The target was a nucleotidyltransferase family protein from Sessilibacter corallicola, or possibly one domain of it.

Target sequence: MSSSSASADLTNSCLVNPDIANLVARKLPEVRDLCIRFRVQELYLFGSAVDGRFSNETSDVDFLVDFGCLEPLLLDEYWLKLWLALQSVYARPVDLVLKKNATDPGFKRYLELYKVSVFNHSEAG

Its site was a largely helical surface on which nonpolar Leu73, Leu80, Trp83 and Leu84 lay among charged Asp76, Glu77 and Lys81. An 87-residue minibinder faced it with its third and fourth helices and the loop between them.

Starting binder sequence: QSERARIVRKYKRIFHDAIRRQFSEDEARELMREVDEAFDYIREIVKDPETLEAILAKGREFLEYPSIPKQMRYLLIYLVRLALAAQ

Predicted complex (target, then binder):
């Protein structure tokens, strides 16, 4: 059972910005520990780091998160803690988008085309 | 009652100290006022001292995150939601 497929996905994507890919990859062990701590089911990278756009980017890192079926107050707590922790890990602003709130059809199609998995609970254990 | 007032004063001080470490006097004053208002509101709706302290202690857990002073409003909203759910 492979434990490293998220890192391989980042390095194999021809659309991933090399500077951002290196930044994300360096911190993946910390990110995985956070995902386990806060019961994340899936975490994806999206945005200018992976979609091939020329950088007007302000160095924000964009994540899509799915917590699965958590009790609503616990979800709020874990989302907030994860968001704060990721901003510390990357020393920059982070957008942390809940998958259940990503309801716009155009945005959902964008995510399916460009998102890159960085954590999946089923693969981690 | 005086036990709940003492609990609120304790946690206001804890939060004020955390805010002062991160901000100038002027910026810290506004955030401390917002903390005070939220904690006073939580005290109004949570009458049990043990429950009140549990909610404010949960808030203290967030003070270990370096970015929390800039994001204090999100924490205060979350704590109010905990207080309302404790009804």
């Amino acid at each position: 059972m492979s434990s490293s497929s998220a890192s391989a996905d980042l390095t194999n994507s021809c659309l991933v910005n090399p500077d951002i890919a290196n930044l994300v990859a360096r911190k993946l062990p910390e990110v995985r520990d956070l995902c386990i701590r806060f019961r994340v089911q899936e975490l994806y990278l999206f945005g200018s780091a992976v979609d091939g756009r020329f950088s007007n980017e302000t160095s924000d890192v964009d994540f899509l998160v799915d917590f699965g079926c958590l009790e609503p107050l616990l979800l709020d707590e874990y989302w907030l803690k994860l968001w704060l922790a990721l901003q510390s890990v990357y020393a920059r602003p982070v957008d942390l988008v809940l998958k259940k709130n990503a309801t716009d059809p155009g945005f959902k199609r964008y995510l399916e085309l460009y998102k890159v998995s960085v954590f999946n609970h089923s693969e981690a254990g | 009652q005086s036990e709940r007032a003492r609990i609120v004063r304790k946690y206001k001080r804890i939060f004020h100290d955390a805010i002062r470490r991160q901000f100038s006097e002027d910026e810290a004053r506004e955030l401390m006022r917002e903390v005070d208002e939220a904690f006073d509101y939580i005290r109004e709706i949570v009458k049990d001292p043990e429950t009140l302290e549990a909610i404010l202690a949960k808030g203290r857990e967030f003070l270990e995150y370096p970015s929390i002073p800039k994001q204090m409003r999100y924490l205060l909203i979350y704590l109010v939601r905990l207080a309302l759910a404790a009804q």

All structures and binding effects described here were inferred by computation, not measured.

The first round combined p.Pro66Lys and p.Leu75Met, and the predicted consequence was strengthened binding. Both positions only grazed the target, before and after. Elsewhere, binder Lys70 settled against target Trp83 and binder Gln71 gained a hydrogen bond to target Gln87, suggesting an indirect effect, perhaps through a loop freed of proline. This variant became the running best.

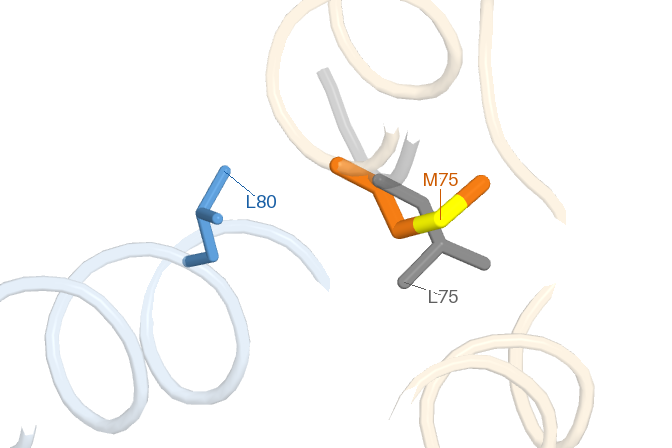
The p.Leu75Met substitution near target Leu80, with the old side chain gray, the new one orange and target residues blue, as in every close-up. These views use one predicted model apiece and draw its polar contacts as dashes; the text counts only contacts that most of the models share.

The p.Phe62Arg, p.Lys70His and p.Gln71Leu variant was predicted to be a far weaker binder than the running best, with no reliable placement on the target. Binder Phe62 had rested on target Leu80, Lys81 and Leu84, where arginine would bring positive charge to a mostly nonpolar patch. The other substitutions altered both newly gained contacts, so the cause remained uncertain.

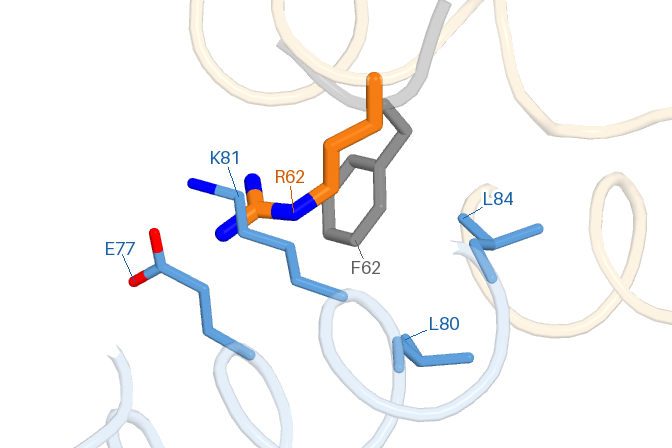
The p.Phe62Arg substitution overlaid on the earlier complex, with target Glu77, Leu80, Lys81 and Leu84.

Engineered into the running best, p.Ser67Asp and p.Arg81Gln greatly loosened modelled binding and left the complex ill-defined. Binder Arg81 had formed a salt bridge with target Asp76, which neutral glutamine could not reproduce. Aspartate at 67 may also have been unwelcome beside target Leu84, which the serine had brushed.

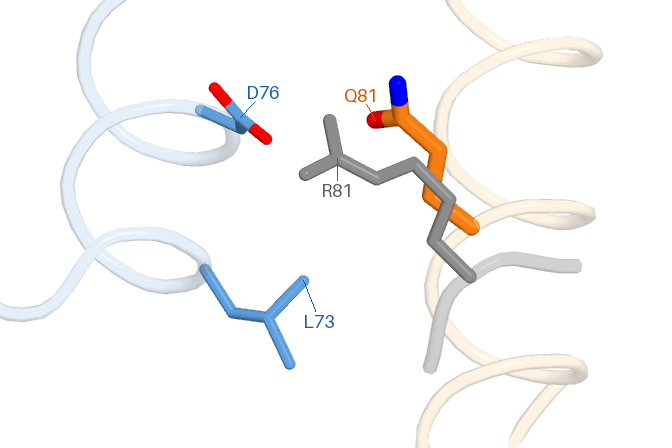
The p.Arg81Gln substitution with target Leu73 and Asp76.

With p.Phe62Trp, p.Gln71Phe and p.Tyr78Thr, the binder fell far short of the running best in prediction, and no credible complex emerged. Binder Tyr78 had spanned target Leu73, Asp76, Glu77 and Leu80 and hydrogen-bonded to Glu77. Threonine was probably too short to cover that surface, while the larger groups at 62 and 71 may have crowded target Leu84.

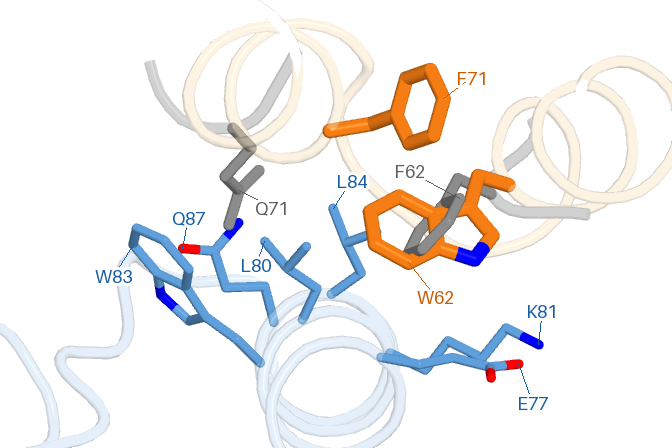
The p.Phe62Trp and p.Gln71Phe substitutions overlaid on the earlier complex, with target Glu77, Leu80, Lys81, Trp83, Leu84 and Gln87.

Relative to the running best, p.Phe62Tyr and p.Ser67Tyr seemed to disfavor computed complex formation. Binder Tyr62 kept the phenylalanine's partners, and Tyr67, despite its size, still only skimmed target Leu84. Binder Tyr74 lost contact with target Leu80, hinting that the added bulk had disturbed neighboring packing.

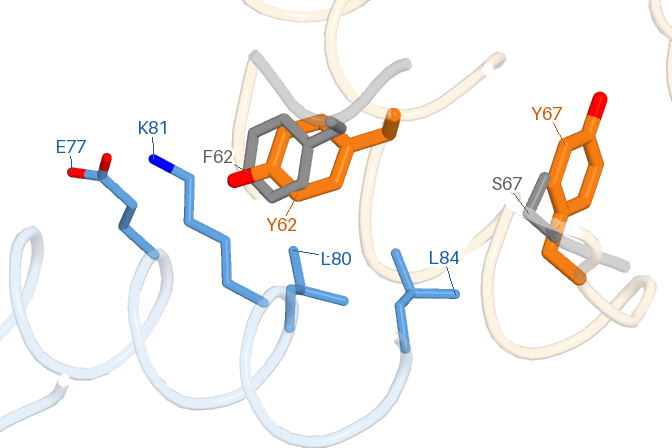
The p.Phe62Tyr and p.Ser67Tyr substitutions with target Glu77, Leu80, Lys81 and Leu84.

In the p.Tyr65Ala and p.Met75Leu variant, predicted recognition of the target was poorer. Binder Tyr65 had covered target Leu84 and Ala85, whereas alanine reached only Leu84; position 75 stayed marginal. Binder Gln71 and Tyr74 lost packing on target Leu84 and Leu80, respectively, and binder Tyr78 lost its hydrogen bond. The ring at 65 may therefore have steadied the wider interface.

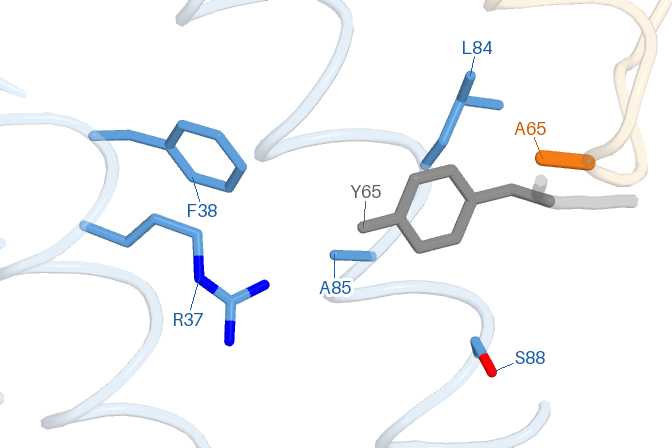
The p.Tyr65Ala substitution with target Arg37, Phe38, Leu84, Ala85 and Ser88.

The next round joined p.Lys58Gln, p.Met75Leu and p.Ala85Gly, and the expected consequence was severely weakened binding, without a dependable docking arrangement. Glutamine removed the charge that paired binder Lys58 with target Glu77, a loss perhaps outweighing any relief of repulsion from target Lys81. Glycine at binder position 85, on the fringe near target Leu73, could also have destabilized the fourth helix.

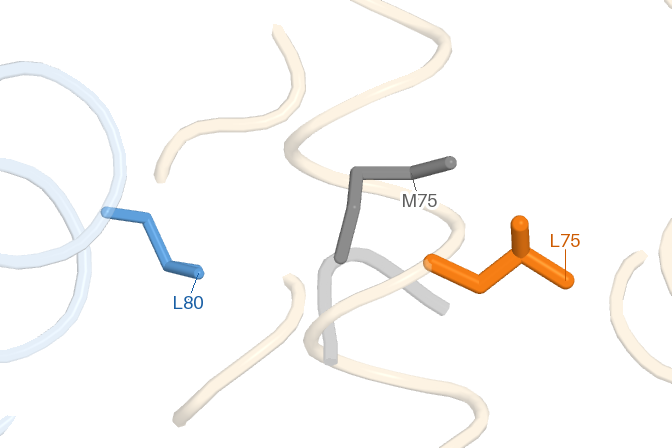
The p.Met75Leu substitution overlaid on the earlier complex, with target Leu80.

The p.Tyr65Arg and p.Tyr78Phe variant was modelled as a much weaker binder than the running best and could not be placed with confidence. Arginine replaced a ring lying on nonpolar target Leu84 and Ala85 with a flexible, charged chain. Phenylalanine at 78 kept the ring but lacked the hydroxyl for bonding to target Glu77. This round alone could not separate the two effects.

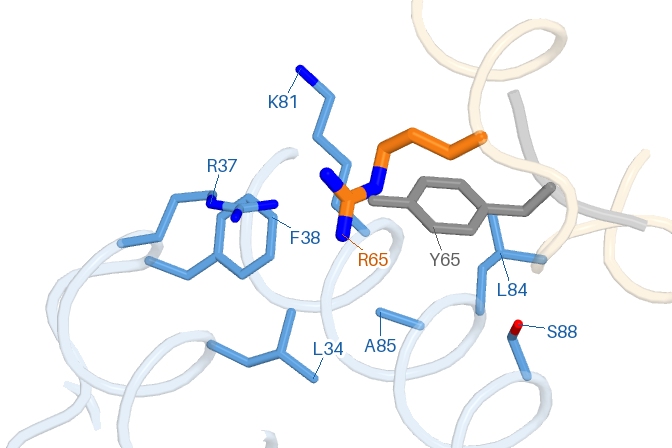
The p.Tyr65Arg substitution overlaid on the earlier complex, with target residues including Phe38, Leu84 and Ala85.

Introduced into the running best, p.Ala38Val and p.Arg60Glu sharply loosened predicted binding, leaving no trustworthy complex. Neither binder position, in the second and third helices respectively, had touched the target consistently, so the contacts did not explain the result.

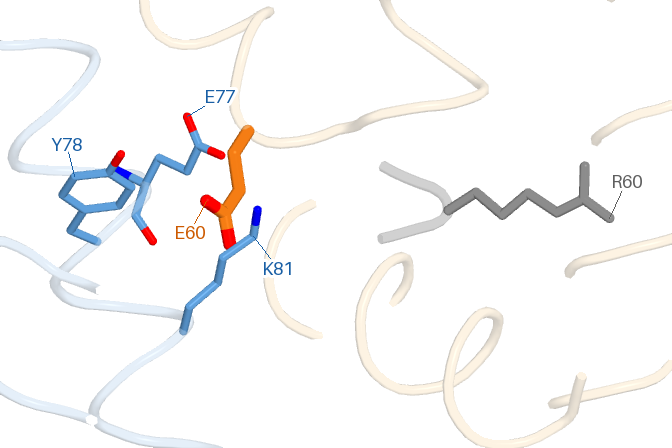
The p.Arg60Glu substitution overlaid on the earlier complex, with target Glu77, Tyr78 and Lys81.

Carrying p.Glu61Tyr and p.Tyr78Pro, the binder badly underperformed the running best in the model, and its position became uncertain. Binder Glu61, though close to the like-charged target Glu77, had formed a salt bridge with target Lys81 that tyrosine could not supply. Proline removed the broad contact at 78 and probably distorted the fourth helix.

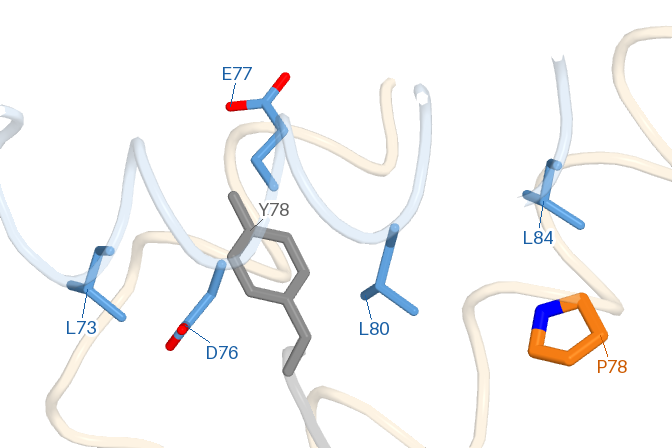
The p.Tyr78Pro substitution overlaid on the earlier complex, with target Leu73, Asp76, Glu77, Leu80 and Leu84.

Compared with the running best, p.Tyr65Met and p.Gln71Ile appeared to strongly disfavor predicted association, and no well-defined complex formed. Methionine was nonpolar but lacked the flat ring that had covered target Leu84 and Ala85. Isoleucine at 71 could not maintain the hydrogen bond to target Gln87.

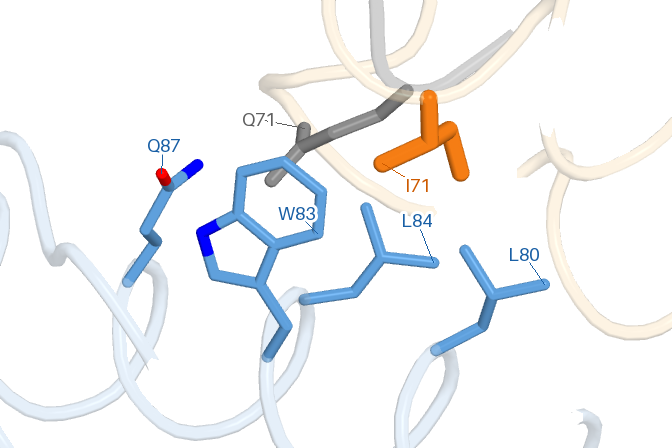
The p.Gln71Ile substitution overlaid on the earlier complex, with target Leu80, Trp83, Leu84 and Gln87.

In the p.Gln71Ile and p.Met75Leu variant, computed recognition of the target was better. Binder Ile71 gave up the hydrogen bond but still lay against target Trp83 and Leu84, suitable partners for a hydrocarbon side chain. The restored Leu75 remained peripheral, and binder Phe62 gained contact with target Glu77. This became the running best, and it pointed to Met65 as the likelier liability in the preceding round.

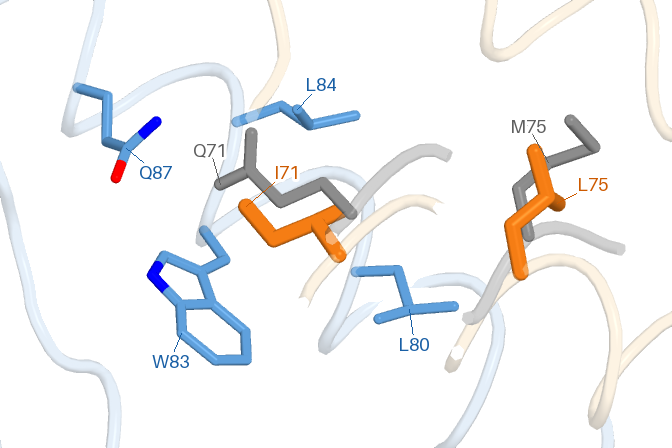
The p.Gln71Ile and p.Met75Leu substitutions with target Leu80, Trp83, Leu84 and Gln87.

For p.Phe62Tyr with p.Leu75Lys, the predicted consequence was greatly weakened binding, with no convincing fit to the target. The added hydroxyl at 62 and the charge at 75 both lay near target Leu80, where shielding polar groups from water would probably be costly.

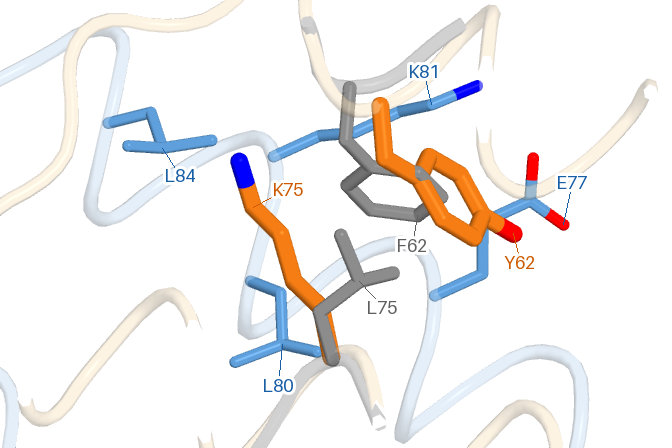
The p.Phe62Tyr and p.Leu75Lys substitutions overlaid on the earlier complex, with target Glu77, Leu80, Lys81 and Leu84.

The p.Ser67Met, p.Tyr78Phe and p.Arg81Lys variant was predicted to be a stronger binder than the running best. Binder Met67 lay against target Leu84, which serine had only grazed. Binder Phe78 retained target Asp76 and Glu77 and added Leu73, while binder Lys81 kept the salt bridge to Asp76 and also reached Leu73. Greater nonpolar coverage plausibly explained the gain, and all three were carried forward. The tolerance of Phe78 also cast suspicion on Arg65 in the earlier pairing.

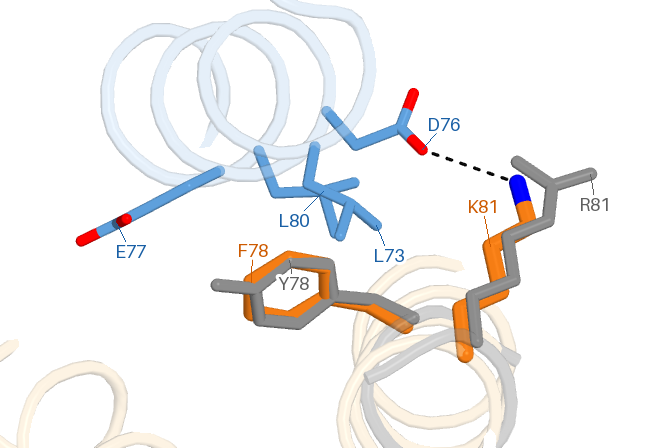
The p.Tyr78Phe and p.Arg81Lys substitutions with target Leu73, Asp76, Glu77 and Leu80.

Engineered into this running best, p.Ile71Gln and p.Lys81Arg roughly preserved modelled binding. Binder Gln71 kept target Trp83 and Leu84 and recovered the hydrogen bond to Gln87. Binder Arg81 held the salt bridge but lost target Leu73, while binder Leu75 moved against target Leu80. Either pair of residues thus appeared serviceable, and the running best was retained.

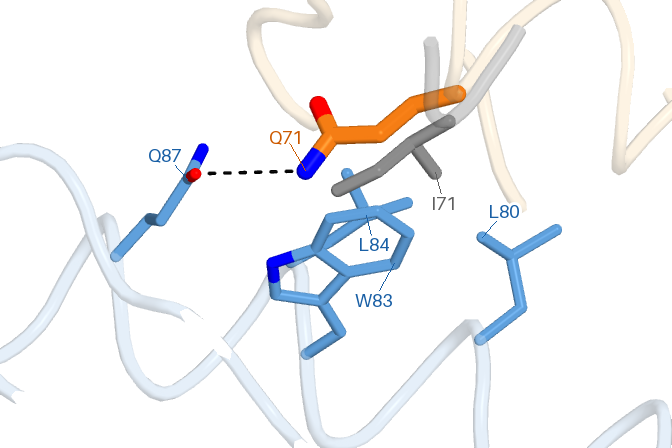
The p.Ile71Gln substitution with target Leu80, Trp83, Leu84 and Gln87.

With p.Phe62Ile and p.Tyr65Phe, the binder performed far below the running best in prediction. Binder Phe62 had touched target Glu77, Leu80, Lys81 and Leu84, but isoleucine reached only Lys81. Target Leu80 also lost binder Tyr74, although it gained Phe78. Since Phe65 kept the tyrosine's partners, the missing ring at 62 was the more probable cause.

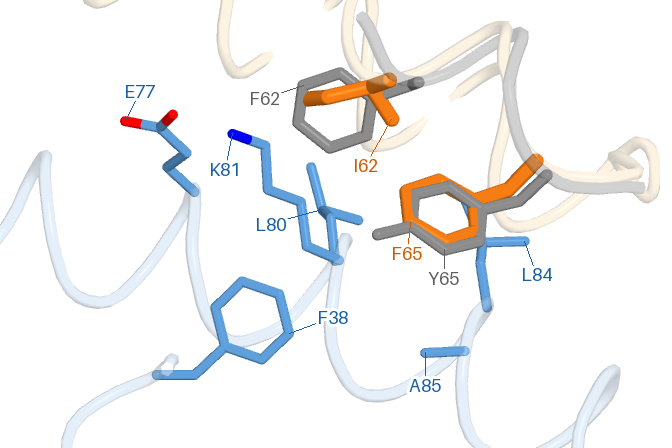
The p.Phe62Ile and p.Tyr65Phe substitutions with target Phe38, Glu77, Leu80, Lys81, Leu84 and Ala85.

The best design overall carried p.Pro66Lys, p.Ser67Met, p.Gln71Ile, p.Tyr78Phe and p.Arg81Lys. Its interface was confidently modelled, and it was predicted to bind far better than the starting design.

Final binder sequence: QSERARIVRKYKRIFHDAIRRQFSEDEARELMREVDEAFDYIREIVKDPETLEAILAKGREFLEYKMIPKIMRYLLIFLVKLALAAQ

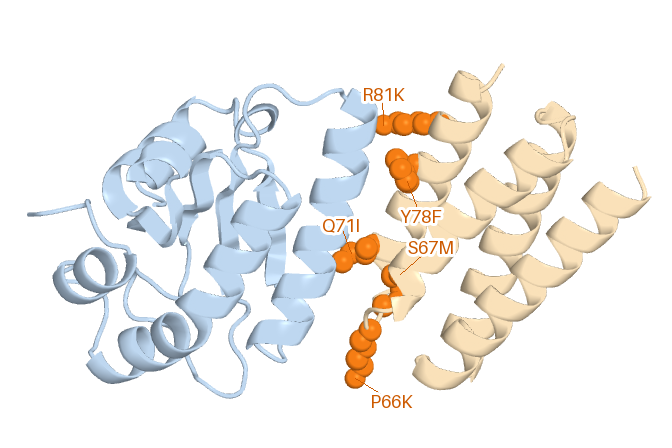
The final complex, with the target pale blue, the binder pale orange and side chains that differ from the start as orange spheres.

The predictions favored broad coverage of the target's nonpolar strip. Binder Phe62 lay over target Leu80 and Leu84, Tyr65 over Leu84 and Ala85, Tyr74 over Trp79, Leu80 and Trp83, and a ring at 78 beside Leu73, Asp76 and Glu77. Methionine suited binder position 67, and either isoleucine or glutamine suited 71. Complementary charges bordered this core: binder Lys58 met target Glu77, Glu61 met Lys81, Lys70 met Asp95, and lysine or arginine at binder position 81 met Asp76.

Because substitutions always came in groups, the warnings were inferences. The predictions argued against replacing binder Phe62 or Tyr65, removing the ring at 78, neutralizing the salt bridges, adding charge at 67 or 75 beside the target's leucines, and placing proline or glycine in the fourth helix.